# Side-chain swaps in a minibinder against a Bacillaceae nucleotidyltransferase

The target is a nucleotidyltransferase from Bacillaceae.

Target sequence: MYGIEKKVYKGLIDYFSEQPKIAQVTLFGSRAKGTSNYNSDIDLCITYHGNAKASVMEDIEELIGIYSCDIVFGDQLNKELEKQIIRDGVVIYTPSYEKNSSLHE

Starting minibinder: NPFVEEAERLIAENEEIFLEIKDYLTEEDQKRKLRSVALHKKYLKIIVGSGNLILLEKFLNRIKRRRNMVISQKKRAERLKASGSKAKISN

Structure prediction before any mutation:
Amino acid sequence: MYGIEKKVYKGLIDYFSEQPKIAQVTLFGSRAKGTSNYNSDIDLCITYHGNAKASVMEDIEELIGIYSCDIVFGDQLNKELEKQIIRDGVVIYTPSYEKNSSLHE
Amino acid sequence: NPFVEEAERLIAENEEIFLEIKDYLTEEDQKRKLRSVALHKKYLKIIVGSGNLILLEKFLNRIKRRRNMVISQKKRAERLKASGSKAKISN
């Protein structure tokens, strides 16, 4: 998925589903555009309504191992980054995605 | 390798700052930060052993960004200390 190892990608999605304050996660950058390589960042924009952003970042870093990542929060976007995400971003998680995925088990 | 030396220095500096502020963190957040430091040390060794210099530079940038967050937390802890507060900072 997006050039990310299957186990790592699933671990991320499972983590997001366990975080009730995460309302959406959007992948952007080269992996979202399909232009990535082995060394590309995992670029994530997180719509987060909690007050523990450092904990979210620390948890994600544990899950991605040696992959490079760049985590931004939706309430902290500048206009240029917002345009990039609107243009190229792919929503990879919402709570409704996780609910629907569970129904397909 | 100068990138490896800088990464080791920044990881150590981030750990030092955590230790300065740990009394202003909940026990859960203290454990998370200890785990984060241990993981950064582990991943640096793995990346260096792989010979992937591009991932090494990206990892160094990740550690630099973590330092900005840690410095911000230190400033919040210093304000609590100056005011005599016993509150905890959020992580």

Every structure and binding outcome here is a prediction, with no measured affinity behind it.

## 1. D29W/R32Q/Y43H/I54Y

D29W/R32Q/Y43H/I54Y is strongly disfavored by the calculation relative to the starting design, which serves as the template until a mutant beats it. In the template, binder R32 forms a salt bridge with target D59 and a hydrogen bond to S55. Binder Y43 lies against target G65 and I66, I54 rests on target N39, and D29 grazes target S55. The mutant cannot be placed reliably, so the damage cannot be traced to one swap.

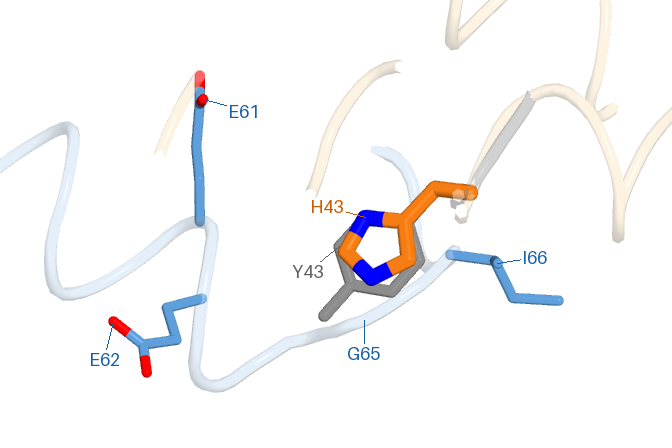
Y43H near target E61, E62, G65 and I66, with the mutant laid onto the template's pose (old side chain gray, new orange, target residues blue). Only one of the repeated predictions is pictured each time, with dashes for its possible hydrogen bonds; only those that persist from model to model count as bonds in the text.

## 2. R62H/S90Q

R62H/S90Q comes out behind in the prediction. Binder R62, on helix 3, normally lies along target E61 and C69 and hydrogen-bonds to the Y67 backbone, while the binder's loop residue S90 only brushes target N51. No dependable binding mode emerges. Histidine is shorter than arginine and mostly neutral, making R62H the likelier cause.

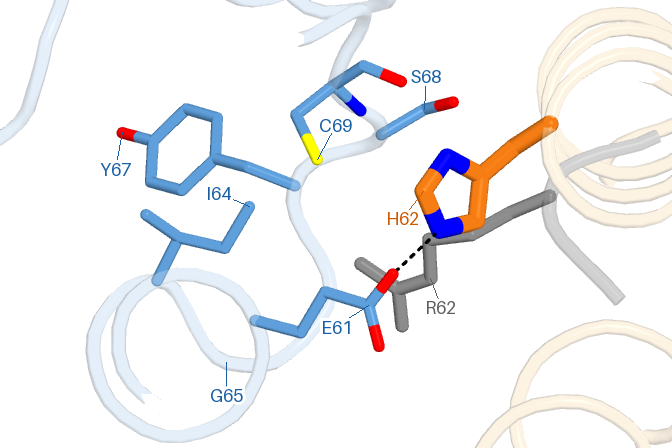
R62H beside target E61, I64, G65, Y67, S68 and C69.

## 3. R32K/N52S

R32K/N52S gives a predicted loss. On binder helix 2, K32 keeps the salt bridge to target D59 but gives up arginine's contacts with S55 and E58. In the binder loop, S52 hydrogen-bonds to target N39 as asparagine does. Charge alone may therefore be insufficient at position 32, although contacts also shift elsewhere.

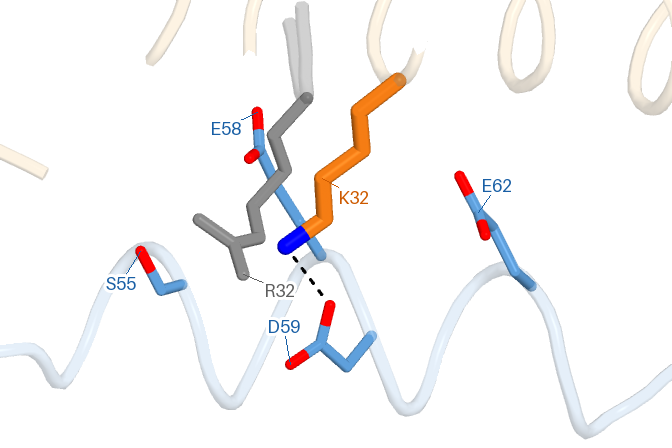
R32K with target S55, E58, D59 and E62.

## 4. R32W/K33R

The calculation disfavors R32W/K33R. Binder W32 leans on target E58 and E62 but cannot replace the salt bridge to D59. Binder R33, though still positive, does not maintain lysine's pairing with target E58, and the bridge from binder R35 to target E62 also disappears. Aromatic packing seems a poor exchange for ion pairs along this acidic target helix.

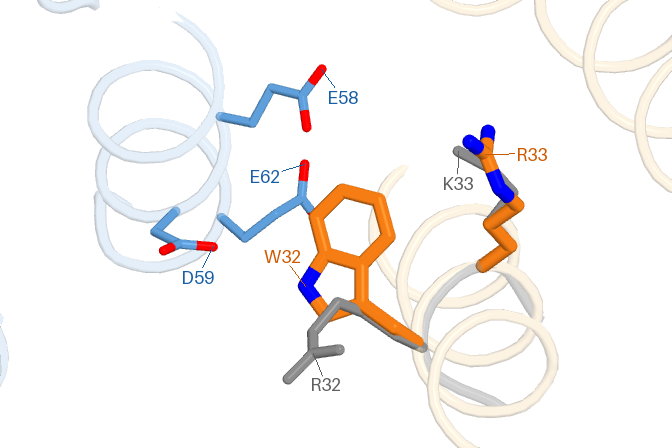
R32W/K33R near target E58, D59 and E62, with the template laid onto the mutant's pose.

## 5. I47V/R62H

I47V/R62H falls far behind in the prediction. Valine shortens binder I47, which covers target I66, and histidine again replaces the arginine that reaches the target's Y67 backbone. The complex is too uncertain to show new contacts. The setback exceeds that of R62H/S90Q, hinting that trimming I47 carries its own cost, though the two mutants also differ at position 90.

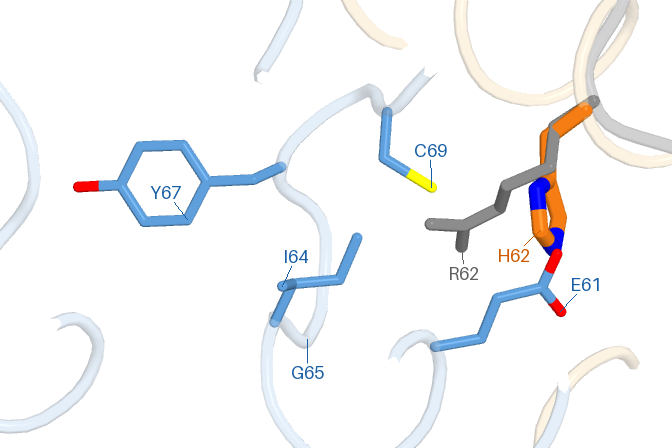
R62H laid onto the template's pose, near target E61, I64, G65, Y67 and C69.

## 6. F3Y/F18Y/D23E/N52P

For F3Y/F18Y/D23E/N52P, the prediction is a loss. The helix 1 swaps lie essentially outside the interface, with only binder Y18 skimming target E58. Proline at binder position 52 cannot make asparagine's hydrogen bond to target N39 and restricts the loop backbone. That is a plausible cause, but effects of helix 1 on the fold cannot be excluded.

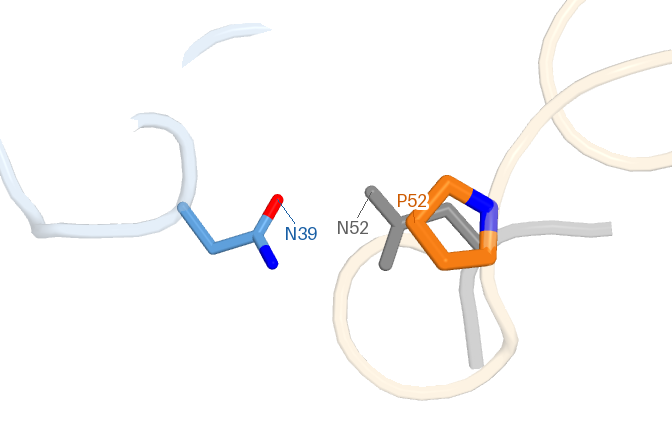
N52P next to target N39.

## 7. K33L/R35Q

K33L/R35Q is disfavored by the calculation. Binder K33 and R35 pair with target E58 and E62, respectively, and neither neutral replacement holds a lasting contact. The result suggests that positive charge on this stretch of helix 2 is useful, without showing which salt bridge matters more.

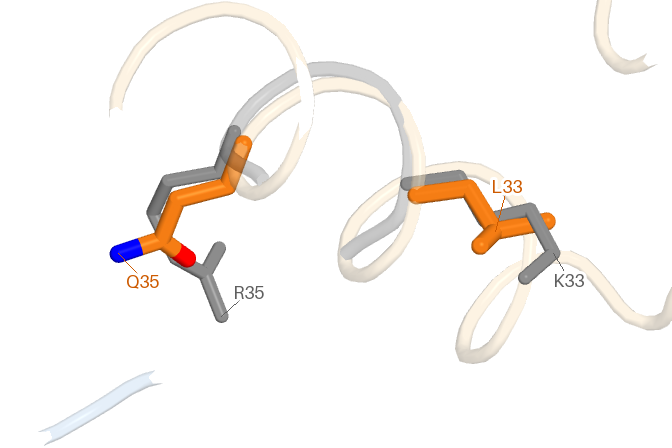
K33L/R35Q with the template laid onto the mutant's pose and no target residue near enough to draw.

## 8. F59L/R66Q

F59L/R66Q brings a large predicted gain and becomes the template. On binder helix 3, R66 bridges to target E58 and E61, whereas Q66 simply hydrogen-bonds to E58. Binder position 59 has no steady target contact before or after. Elsewhere, binder R35 settles against target E62 and L55 against target Y38, while H40 loses its hydrogen bond to target E61.

These contacts do not readily explain so large a gain. A smaller, neutral side chain may relieve crowding among the binder's positive charges, or L59 may improve the packing of its helices.

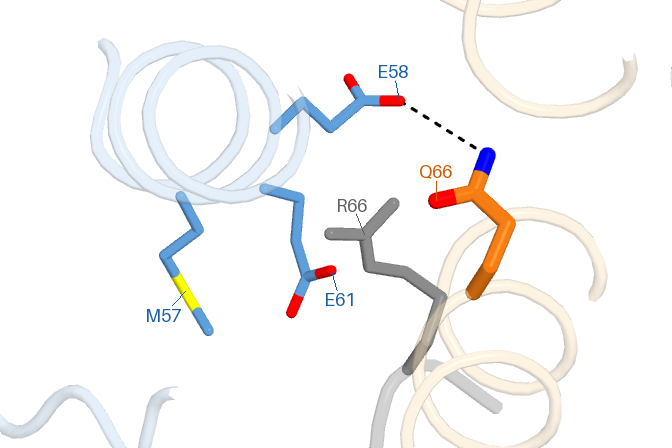
R66Q with target M57, E58 and E61.

## 9. D29N/S36T/L39S/Y43N

D29N/S36T/L39S/Y43N comes out far ahead in the prediction, and these helix 2 swaps join F59L/R66Q in the template. Binder N29 removes a negative charge that sat close to target E58, a residue that T36 only grazes. Binder S39 stays against target E62, offering a hydroxyl in place of leucine's hydrocarbon. Binder N43 gives up tyrosine's contact with target I66 but hydrogen-bonds to the G65 backbone.

Binder R35 also gains a bridge to target D59, and H40 recovers its bond to target E61. Less repulsion and a better polar match probably contribute, but no swap can be credited individually.

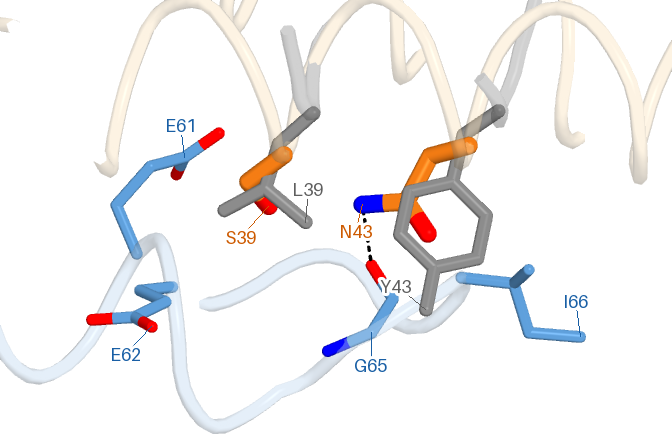
L39S/Y43N beside target E61, E62, G65 and I66.

## 10. T36K/Q66R

T36K/Q66R produces a large predicted loss against the new template. Both side chains find salt bridges, binder K36 with target E61 and R66 with target E58. Meanwhile, binder R32 loses its packing against target E58 and D59, and S39 no longer rests on target E62. Additional long cations may disturb a surface that already has partners. This agrees with mutant 8, although neither isolates position 66.

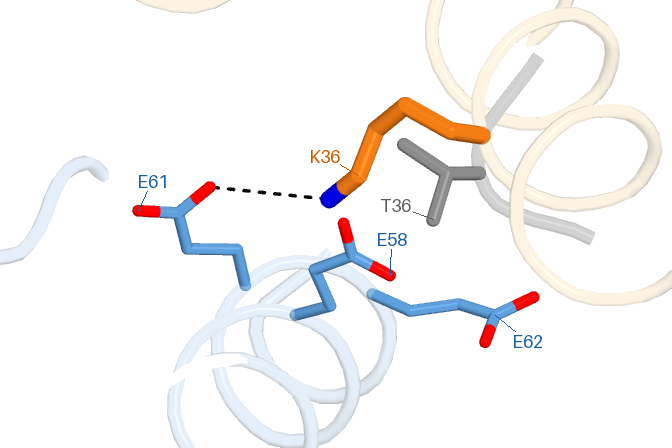
T36K among target E58, E61 and E62.

## 11. N43Q/I46A/N52F/R62Q

The calculation strongly disfavors N43Q/I46A/N52F/R62Q. In the current template, binder R62 bridges to target E61 and hydrogen-bonds to the backbone of E61, G65 and Y67, a network glutamine is unlikely to reproduce. The other swaps lengthen the amide bonded to target G65, shrink the cover over target I66 and remove a polar partner of target N39. With no trustworthy pose, their shares remain unknown.

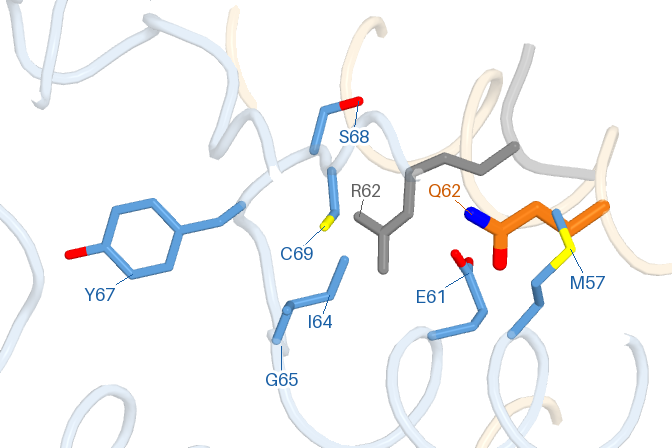
R62Q laid onto the template's pose, with target residues including E61, G65 and Y67.

## 12. R32Y/N43Y/N52Y/R62K

R32Y/N43Y/N52Y/R62K trails the template by a wide margin in the prediction. Bulky tyrosines replace the binder's polar partners for target D59, G65 and N39. Lysine preserves the charge at binder position 62 but lacks the flat guanidinium group that donates hydrogen bonds in several directions. Any of these could matter, as the mutant's placement is unresolved.

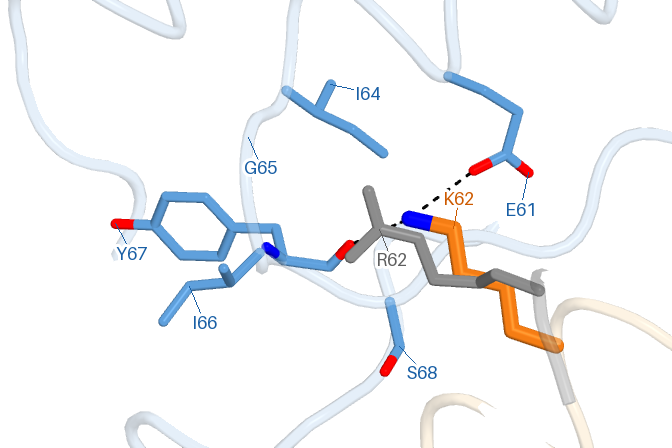
R62K with target E61 and the stretch from I64 to S68.

## 13. R35H/L55F/R62S/N91D

A large predicted loss follows from R35H/L55F/R62S/N91D. Histidine and serine are probably too short to replace binder R35 at target D59 and E62, or R62 at the target backbone. F55 enlarges a binder side chain resting on target Y38 and N39. D91 adds negative charge where the binder's terminal asparagine hydrogen-bonds to target S55 and E58. No reliable complex is available to confirm these liabilities.

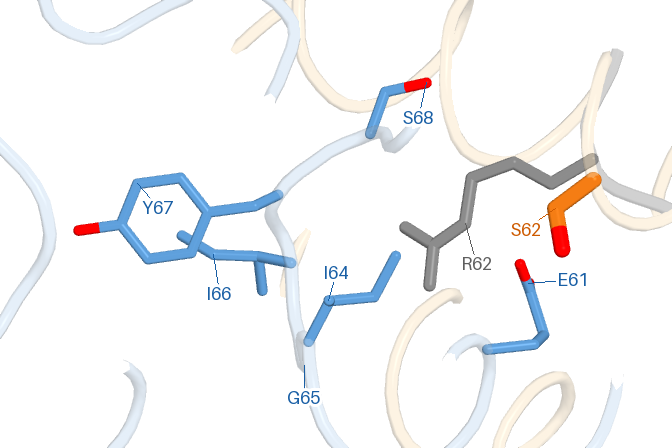
R62S laid onto the template's pose, beside target E61 and I64 through S68.

## 14. I47W/N52H

I47W/N52H is heavily disfavored by the calculation. Binder W47 still meets target I66, but H52 loses the hydrogen bond to target N39 and merely brushes Y38. Farther away, binder R35 loses its bridge to target E62 and H40 its bond to target E61. The bulkier residues may shift how helix 2 sits, and a new bridge from binder R65 to target E61 apparently does not compensate.

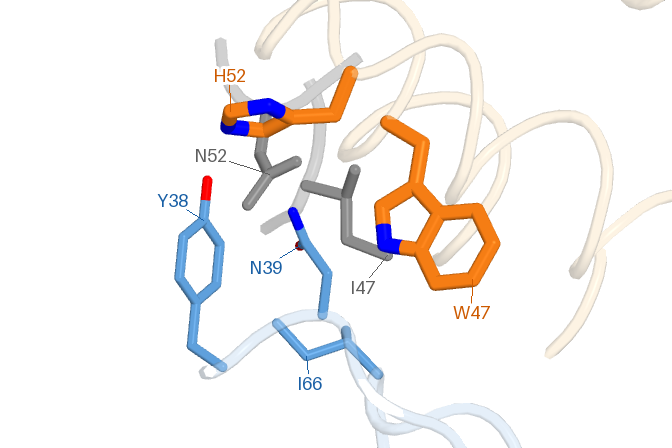
I47W/N52H with target Y38, N39 and I66.

## 15. S39A/K58Y/R62E/N91D

S39A/K58Y/R62E/N91D comes out far behind in the prediction. K58Y removes the binder's countercharge to target D41, and S39A removes a hydroxyl near target E62. R62E and N91D put carboxylates at positions facing target E61 and E58. Repulsion is a reasonable inference, though the mutant has no well-defined pose in which to check it.

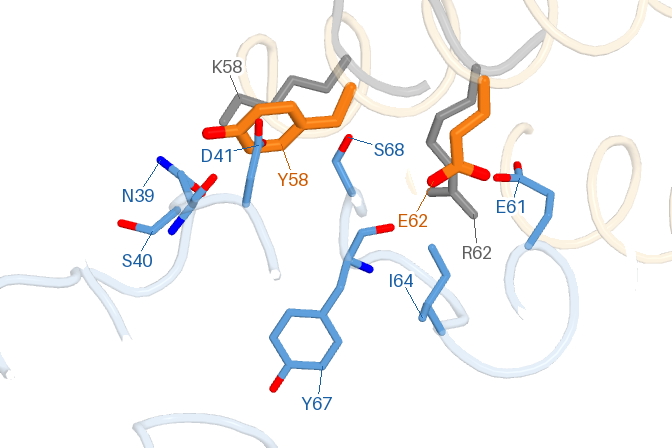
K58Y/R62E laid onto the template's pose, with target residues including N39, D41, E61 and Y67.

## 16. R35E/S39W/I54G/Q66E

With R35E/S39W/I54G/Q66E, the predicted loss is large. Binder E35 would face target D59 and E62, and E66 would face target E58, setting acid against acid. Tryptophan may crowd binder position 39, while glycine removes the side chain touching target N39 and may loosen helix 3. The mutant cannot be positioned with any certainty.

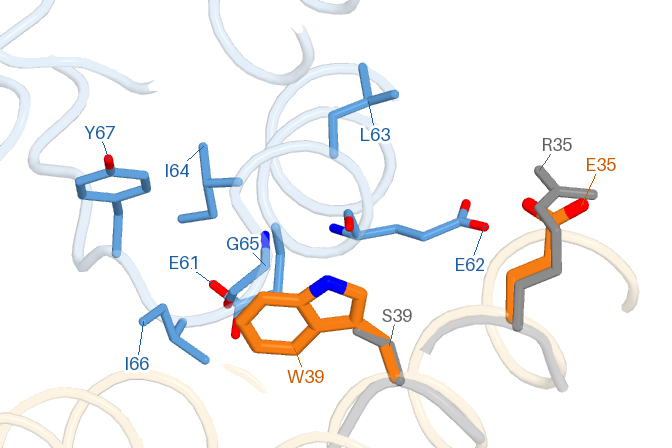
R35E/S39W laid onto the template's pose, along target E61 through Y67.

## 17. S39L/R62K

S39L/R62K is strongly disfavored by the calculation. Binder K62 retains the salt bridge to target E61 but loses the hydrogen bonds to the backbone of E61, G65 and Y67. Binder L39 lies against target E61 and E62, and binder K33 and H40 lose their polar links to target E58 and E61. The loss suggests that arginine's backbone recognition matters beyond its charge, though the returning leucine may share the blame.

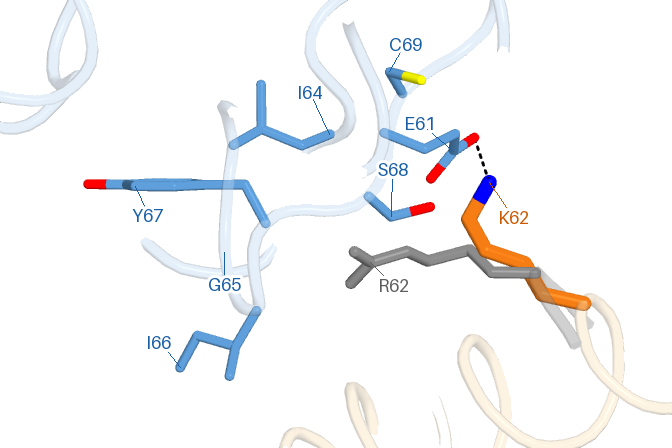
R62K beside target E61 and I64 through C69.

## 18. R32E/K33E

R32E/K33E ends far behind in the prediction. Both swaps reverse binder charges that pair with the target, R32 with D59 and K33 with E58. No credible binding mode remains, as would be expected if two acidic surfaces repel each other.

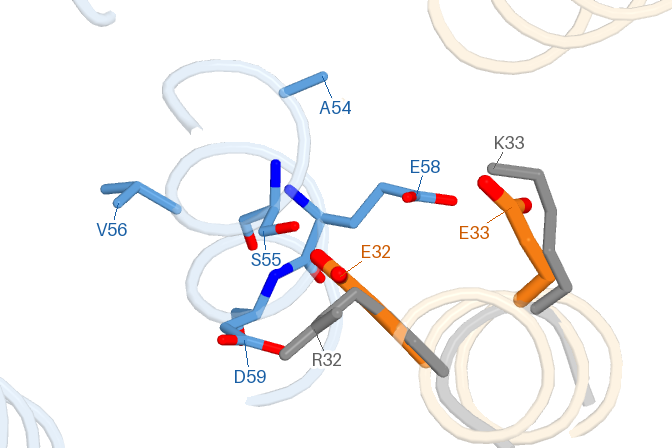
R32E/K33E laid onto the template's pose, near target A54, S55, V56, E58 and D59.

## The best design

The best design is mutant 9, which carries D29N/S36T/L39S/Y43N/F59L/R66Q relative to the start. It comes out far ahead of the starting design in the prediction, with a confidently modelled interface.

Final sequence: NPFVEEAERLIAENEEIFLEIKDYLTEENQKRKLRTVASHKKNLKIIVGSGNLILLEKLLNRIKRQRNMVISQKKRAERLKASGSKAKISN

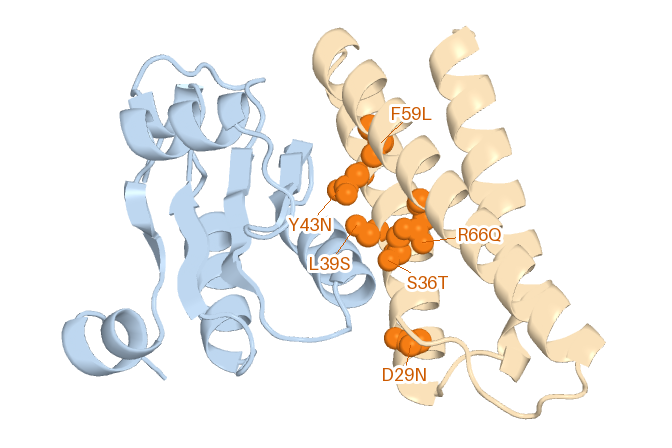
The whole final complex, with the target pale blue, the binder pale orange and side chains that differ from the start as orange spheres.

## What this target wants from a binder

The predictions favor well-placed positive charge: binder R32, K33 and R35 facing target E58, D59 and E62, and binder K58 facing target D41. They especially favor arginine at binder position 62, where it engages both target E61 and the neighboring loop backbone. Every mutant replacing R32 or R62 falls behind, even with lysine, although neither is ever swapped alone.

Around these charges, the favored design uses compact, neutral polar residues: binder N29, T36, S39 and Q66 along the acidic helix, N43 at target G65, N52 at target N39, and N91 at target S55 and E58. Aliphatic residues complete the interface, with binder I46 and I47 on target I66, and I54 and L55 on the loop around target N39.

The predictions argue against acids opposite the target's carboxylates, bulky aromatics in place of its polar partners, and extra cations at binder positions 36 and 66, even when these form salt bridges.